Interviewer: A tryptophan stands out on a helix of our target, a HemN C-terminal domain-containing protein from Myxococcia. Its sequence is: MQVHTLGAPERRMLLEMLAGERAGEDMMRVGDRFGRSDIARRLCELDMSVWADDDHLELTWEGRWVAEILASHLVRSQHRDAA

Our 94-residue minibinder starts as: MAEEILEKIITLLKVQLKIIDDLRKVLRNLEEFLEAIEEDDEELRESLRKLIKTIRERIRSSHFFIYGLFELIEGDPELRELFEEYLEEFLEED

The two are predicted to dock like this:
């Protein structure tokens, strides 16, 4: 698992997909705007996402695991900052 | 001890993520099958819709279970400390 190789855009996209799954969404639509298809390609290369169809991206279990870790770390950082 | 408990919690977290992954694959196949039998048998279609709903509920339950497991870690100072050590190793790994 190569979590340390994830840039900020990739981390944000993973968190975005996790939030969608928690809200009951099946998959996330990814267009070509703002370099998002490049971010999606990199996540797929790392086995953290797969294309569910032409335009929709879905987390793998590895990607979901990383997203949960990132989400957990973010919450802990916010608690530390608030104290 | 606390280290063994954390190991079991992490295993359970990974199991739940695998369950979600597997169920989402099944769900996609069922939705495709439902489209294929659209006008042949309304009774079968209704049964499939019910099954799809049940699977979506199971996925949601797995998400709640994951949340609960993280709450368990957060609620125990020893587990919290060990998990932070685990996170450091996990985030630093090549």
């Amino acid at each position: 698992m190569q979590v340390h190789t994830l840039g900020a855009p990739e981390r944000r996209m993973l968190l975005e997909m996790l939030a969608g799954e928690r809200a009951g969404e099946d998959m996330m639509r990814v267009g070509d705007r703002f370099g998002r298809s490049d971010i999606a390609r990199r996540l797929c290369e790392l086995d953290m996402s797969v294309w569910a169809d032409d335009d929709h991206l879905e987390l793998t279990w590895e990607g979901r695991w990383v997203a949960e870790i990132l989400a957990s770390h973010l919450v802990r950082s916010q608690h530390r900052d608030a104290a | 001890m606390a280290e063994e408990i954390l190991e079991k919690i992490i295993t359970l977290l990974k199991v739940q993520l695998k369950i979600i992954d597997d169920l989402r694959k099944v769900l996609r196949n069922l939705e495709e099958f439902l489209e294929a039998i659209e006008e042949d048998d309304e009774e079968l279609r209704e049964s499939l819709r019910k099954l799809i709903k049940t699977i979506r509920e199971r996925i949601r339950s797995s998400h709640f279970f994951i949340y609960g497991l993280f709450e368990l870690i957060e609620g125990d100072p020893e587990l919290r400390e060990l998990f932070e050590e685990y996170l450091e190793e996990f985030l630093e790994e090549d």

What surrounds that tryptophan?

Designer: It is target W65, met by binder L13, L17 and F90. Target I69 extends the hydrophobic surface, with acidic D26 and E58 off to one side. Every structure and outcome here is computed, with the interface judged from predictions rather than measurements.

Interviewer: Each round edits the reference, the best design so far. What do D21W and R28E, in helix 1, do?

Designer: They are predicted to weaken binding, and leave no reliable pose. D21 only brushes target W61 and R64, but R28 forms a salt bridge with target E58, which a glutamate could repel.

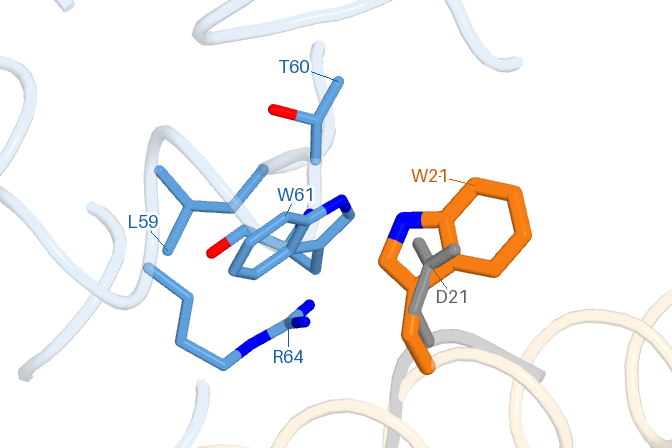
D21W overlaid on the reference pose near target W61 and R64, with the old side chain gray, the new orange and target residues blue. In every panel, a dashed line is a polar contact in that particular model; the text counts only contacts that most of the models share.

Interviewer: And I10V and L13M in helix 1, with L91Q in helix 3?

Designer: Predicted affinity decreases, and the pose is uncertain. I10 has no steady contact, while L13 rests on target W65 and L91 on target V3. Polar glutamine may suit that valine poorly.

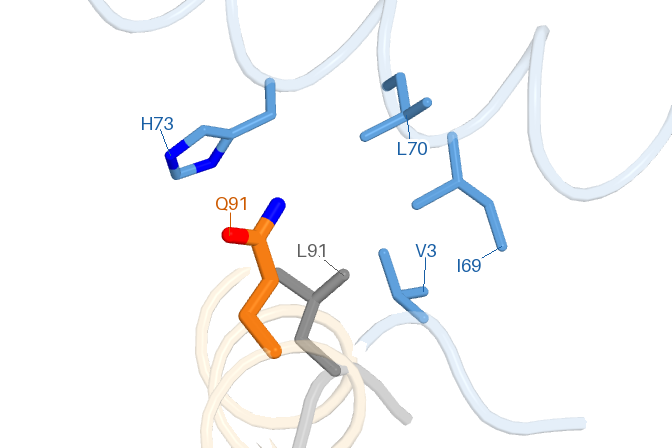
L91Q with target V3, I69, L70 and H73.

Interviewer: What about R56N and E74D in helix 2, plus D94Y at the tail?

Designer: Predicted affinity is about unchanged, so the reference stays. N56 gives up the salt bridge to target D26, while D74 keeps the one to target R76. Y94 gains contact with target L6, M48 and V66, possibly offsetting the loss.

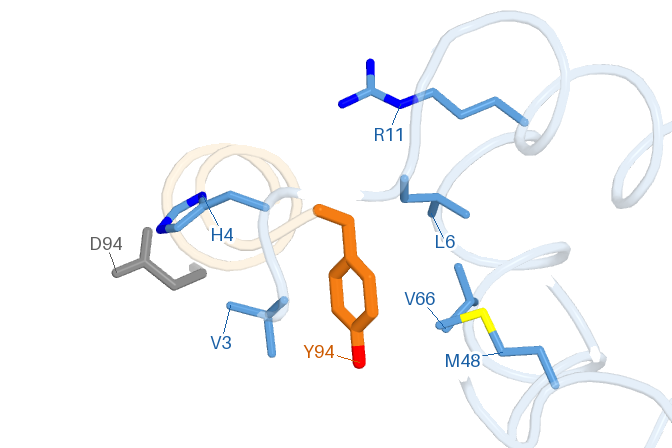
D94Y near target L6, M48 and V66, with the old binder overlaid on the new pose.

Interviewer: I20L with R56V?

Designer: The pair is predicted to weaken binding, without a dependable pose. I20 lies against target R64, and leucine branches differently. Valine cannot reproduce R56's salt bridge to target D26, though the previous round tolerates that loss.

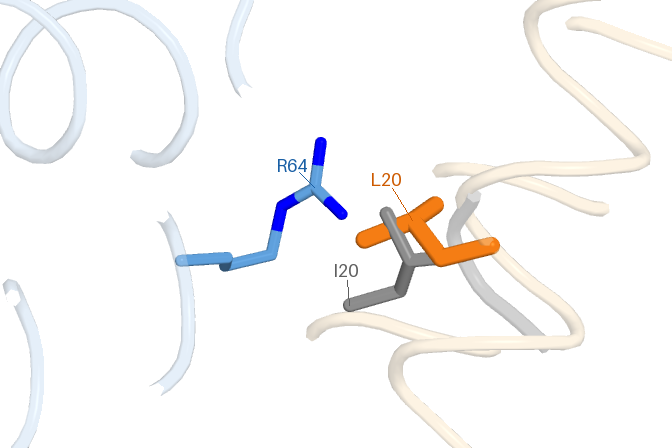
I20L beside target R64.

Interviewer: How do L17I, H63E and F70H fare?

Designer: Predicted affinity falls, and placement is unclear. L17 contacts target R64 and W65, and F70 target E68 and S72, so both edits may disturb packing. H63E also puts an acid near target E21.

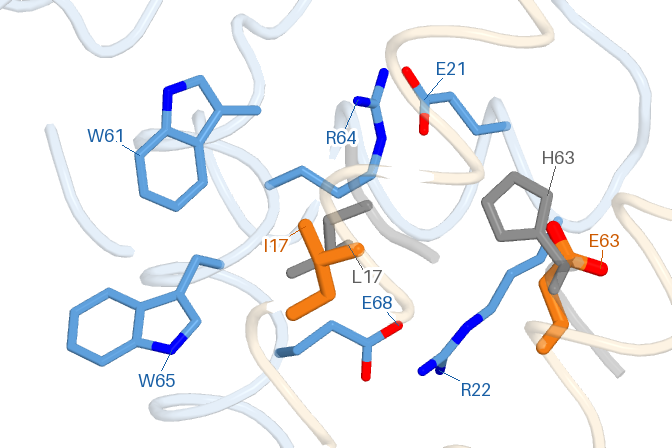
L17I and H63E with target E21, R22, R64 and W65.

Interviewer: Then L13I, H63K and D94N?

Designer: These are predicted to weaken binding, again with no trustworthy pose. L13 sits on target W65, while H63 and D94 hardly reach the target. The contacts don't identify a cause.

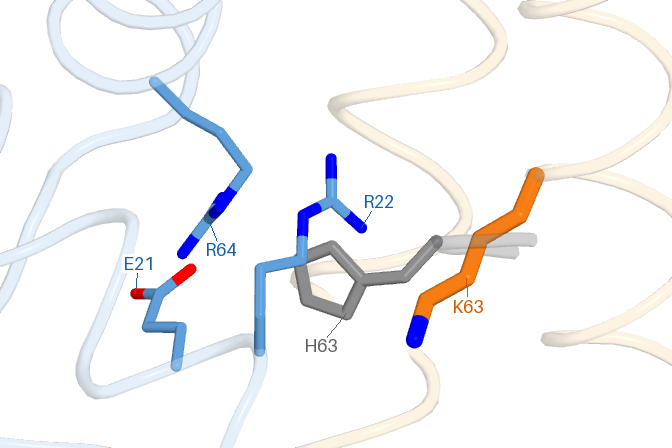
H63K near target E21, R22 and R64.

Interviewer: What does E31R do alone, in helix 1?

Designer: It is predicted to strengthen binding, and becomes the reference. E31 holds a negative charge close to target D26, whereas arginine lies against that aspartate and forms a salt bridge. Turning repulsion into attraction is the likely gain.

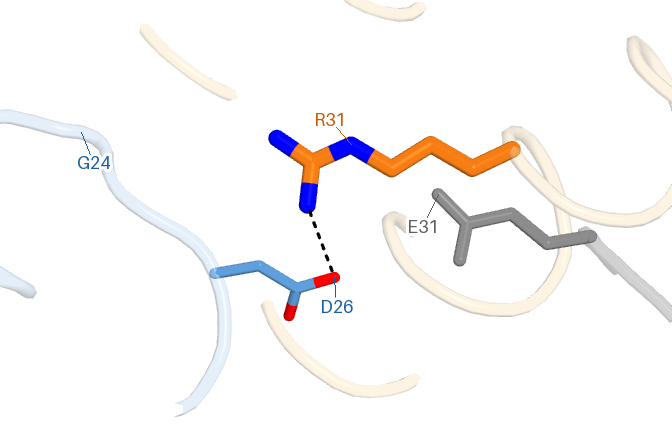
E31R with target G24 and D26.

Interviewer: Next, K14Q, E84P and F90L?

Designer: Predicted affinity decreases. K14 touches target W61 and makes a backbone hydrogen bond with it, while Q14 contacts target W65 instead. L90 reaches that tryptophan too. P84 has no steady contact, but proline could distort helix 3.

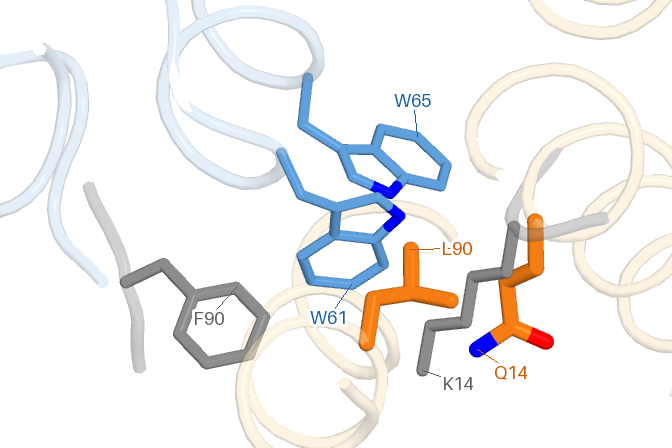
F90L and K14Q near target W61 and W65, with the old binder overlaid on the new pose.

Interviewer: And L17G with F83Y?

Designer: They are predicted to weaken binding sharply, leaving the pose unresolved. Glycine removes the side chain nestled against target W61, R64 and W65. F83 has no steady target contact in this reference.

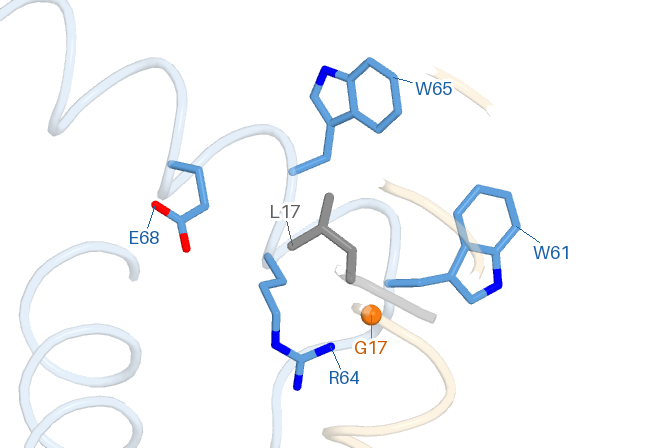
L17G with target W61, R64, W65 and E68.

Interviewer: What about L17G by itself?

Designer: Predicted affinity drops, though less steeply, and the pose stays uncertain. This isolates position 17, where glycine probably costs both packing and helix stability. F83Y seems to add a penalty that the contacts don't explain.

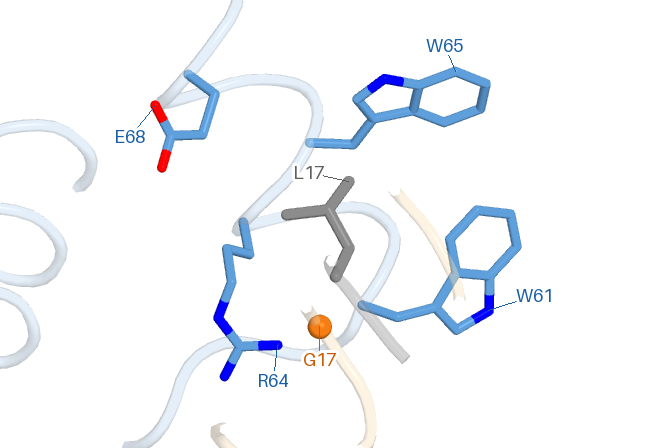
L17G alone, beside target W61, R64 and W65.

Interviewer: L13I, L27R and L87V together?

Designer: Predicted affinity increases, and all three carry forward. I13 keeps the contact with target W65. Position 27 goes from no steady contact to a salt bridge with target D26, and V87 touches target H73 as well as I69. The added charge pairing is a plausible cause, but no edit is isolated.

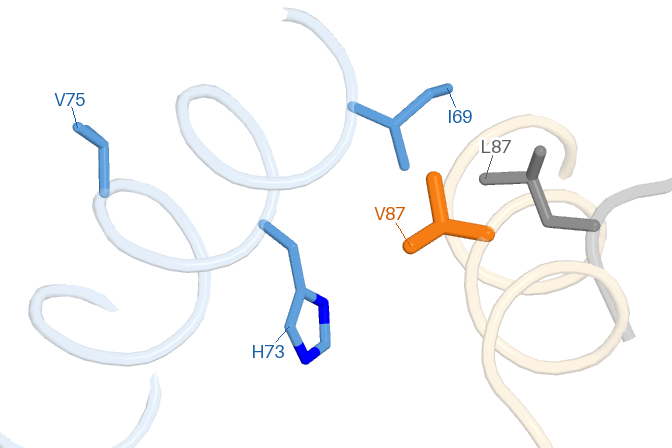
L87V with target I69, H73 and V75.

Interviewer: How about I20V and E84Y?

Designer: They are predicted to weaken binding. The shorter valine only grazes target R64, and Y84 trades a salt bridge with target R80 for packing against target R76. Binder E74 also loses its bridge to that R76.

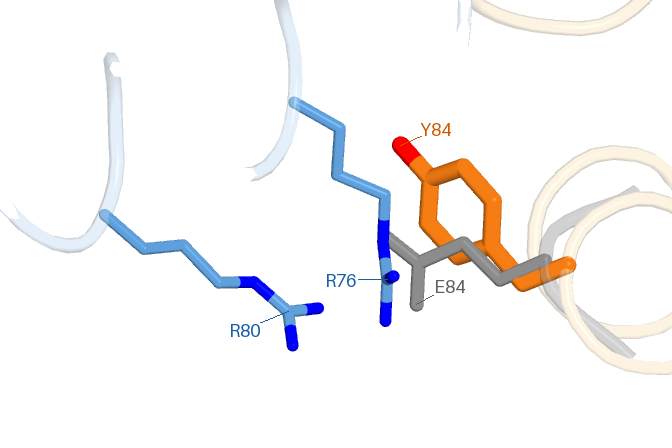
E84Y with target R76 and R80.

Interviewer: What happens with R80H, F83H and V87N, all in helix 3?

Designer: Predicted affinity decreases steeply, and no convincing pose emerges. Binder R80 scarcely meets the target, but F83 and V87 both cover target I69. Polar replacements probably fit that hydrophobic patch badly.

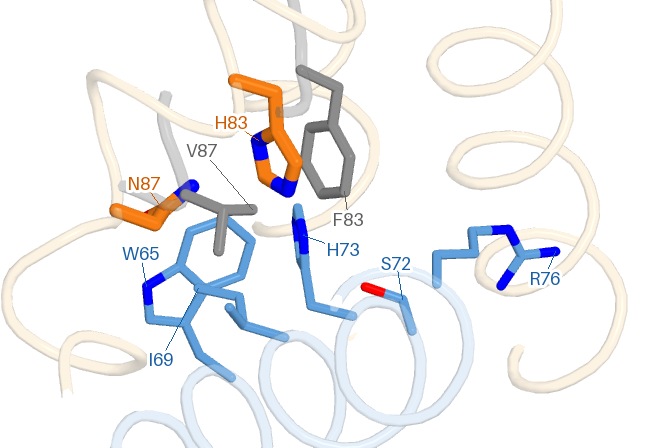
V87N and F83H near target I69, H73 and R76.

Interviewer: And I10L, F70Y and E93L?

Designer: The set is predicted to weaken binding. Position 10 stays on target W65, and L93 gains contact with target H73. Y70 hydrogen-bonds to target E68 in place of phenylalanine's packing on target E68 and S72, perhaps a poor exchange.

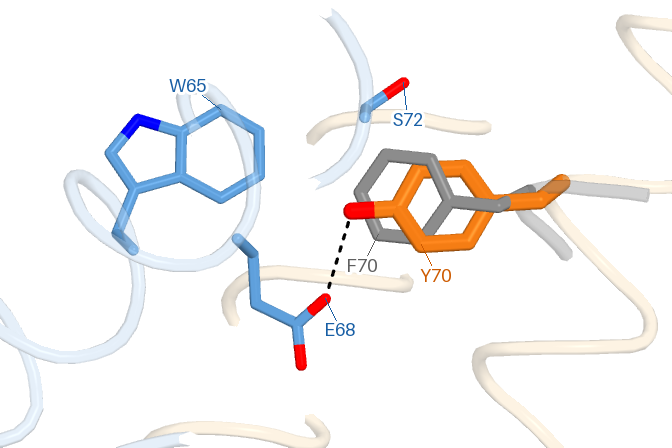
F70Y with target W65, E68 and S72.

Interviewer: What if I10L comes with R24A?

Designer: That is predicted to strengthen binding, and gives a new reference. L10 now only skims target W65. Alanine gives up R24's contacts with target E21 and D26, but removes a positive charge near target R64. Binder D21 bridges to that arginine, and R27 takes over hydrogen bonding to the target D26 backbone. Relieved repulsion may help, though the edits share the credit.

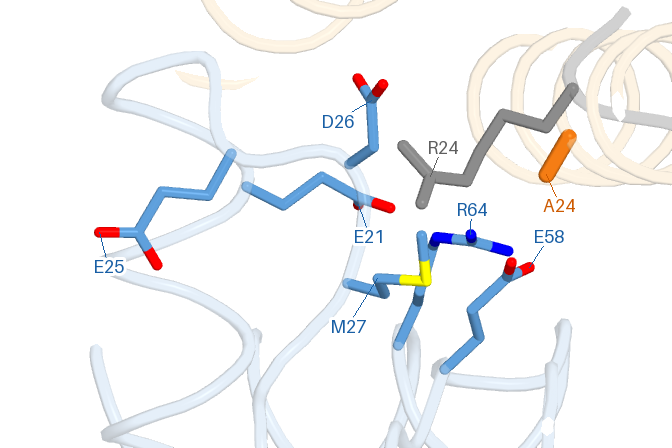
R24A with target E21, D26, E58 and R64.

Interviewer: Then K14R and A24N?

Designer: Predicted affinity falls sharply. R14 keeps lysine's contacts with target W61 and W65. N24 gains a hydrogen bond to target E21, but binder R27 loses its backbone hydrogen bond to target D26, and R56 its salt bridge there. A larger residue at 24 may disturb that network.

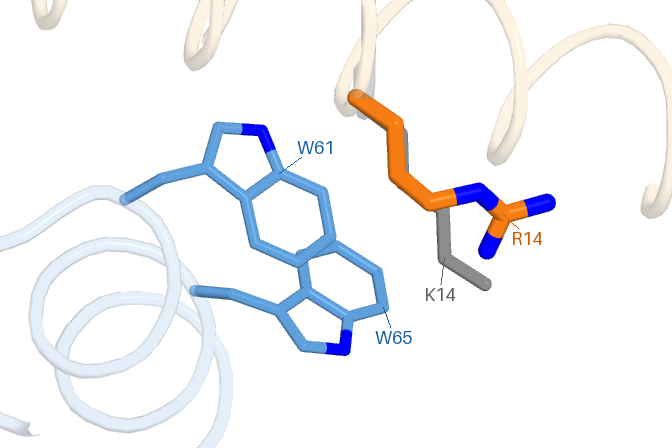
K14R beside target W61 and W65.

Interviewer: What do E32R, F70K and E84Y give?

Designer: Predicted affinity increases, making this the reference. R32 just reaches target W51 and A52. Where phenylalanine only packed, K70 adds a salt bridge to target E68 and hydrogen bonds to its backbone and to target S72, despite nearby target R22. Y84 exchanges salt bridges to target R76 and R80 for packing on target S72 and R76, while binder E88 picks up the R76 bridge. E84Y also appears in a losing pair, so it may depend on context.

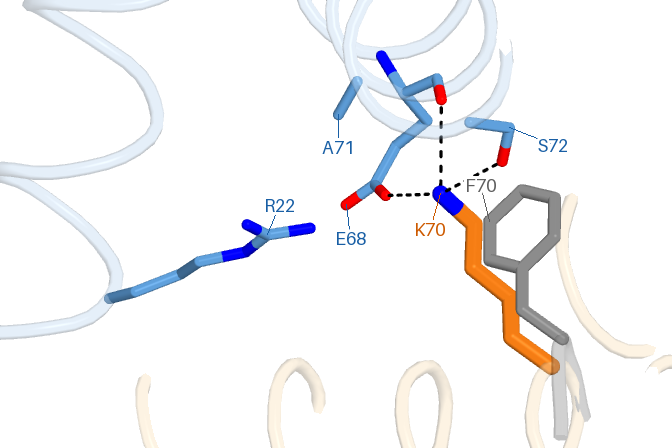
F70K with target R22, E68 and S72.

Interviewer: And H63L alone, in helix 2?

Designer: It is predicted to weaken binding. Histidine hydrogen-bonds to target E21 and touches target R22, while leucine merely rests on that glutamate. Binder D21 also loses its bridge to target R64. This spot appears to favor a hydrogen-bonding side chain.

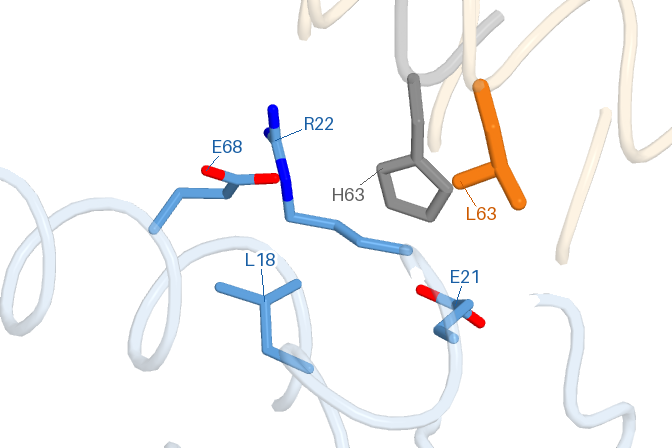
H63L with target L18, E21 and R22.

Interviewer: E7M, K25E and E88D?

Designer: Predicted affinity decreases, so the reference stands. Positions 7 and 25 have no steady target contact before or after, and D88 keeps the salt bridge to target R76. The contacts offer no clear explanation.

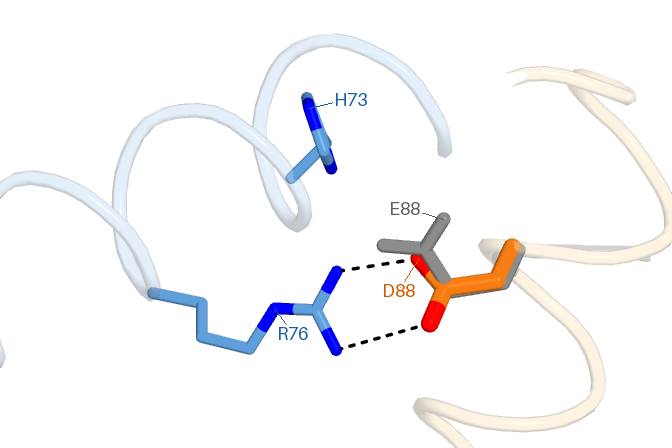
E88D with target H73 and R76.

Interviewer: Which design comes out best overall?

Designer: The one carrying I10L, L13I, R24A, L27R, E31R, E32R, F70K, E84Y and L87V. It is predicted to bind far more strongly than the start, with a confidently modelled interface. Its sequence is: MAEEILEKILTLIKVQLKIIDDLAKVRRNLRRFLEAIEEDDEELRESLRKLIKTIRERIRSSHFFIYGLKELIEGDPELRELFYEYVEEFLEED

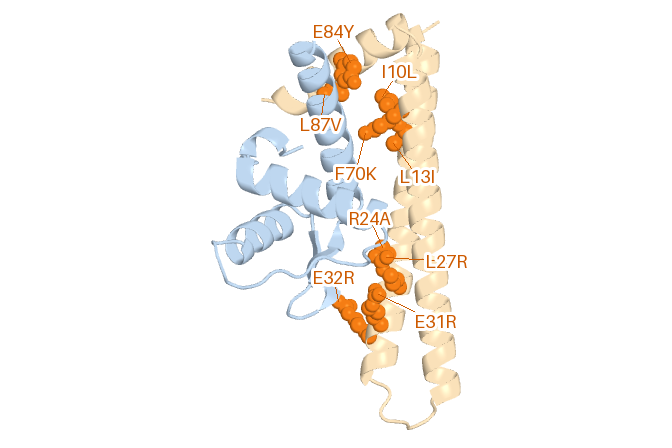
The final complex, target pale blue and binder pale orange, with side chains that differ from the start as orange spheres.

Interviewer: So what does this target want from a binder?

Designer: The predictions favor hydrophobic cover for target W61, W65 and I69, supplied by binder I13, L17, Y86, V87, F90 and L91, with K14 also lying along the tryptophans. Target R64 takes packing from binder I20 and a salt bridge from D21. The acidic patch at target D26 and E58 favors arginines at binder 27, 28, 31 and 56, with a small alanine at 24. Binder H63 hydrogen-bonds to target E21, K70 pairs with target E68, and Y84 and E88 meet target R76.

The predictions disfavor glycine at binder 17, leucine at 63 and an acid at 31, each tested singly. On less direct evidence, they also argue against an acid at 28, asparagine at 24 and polar replacements at 83 and 87.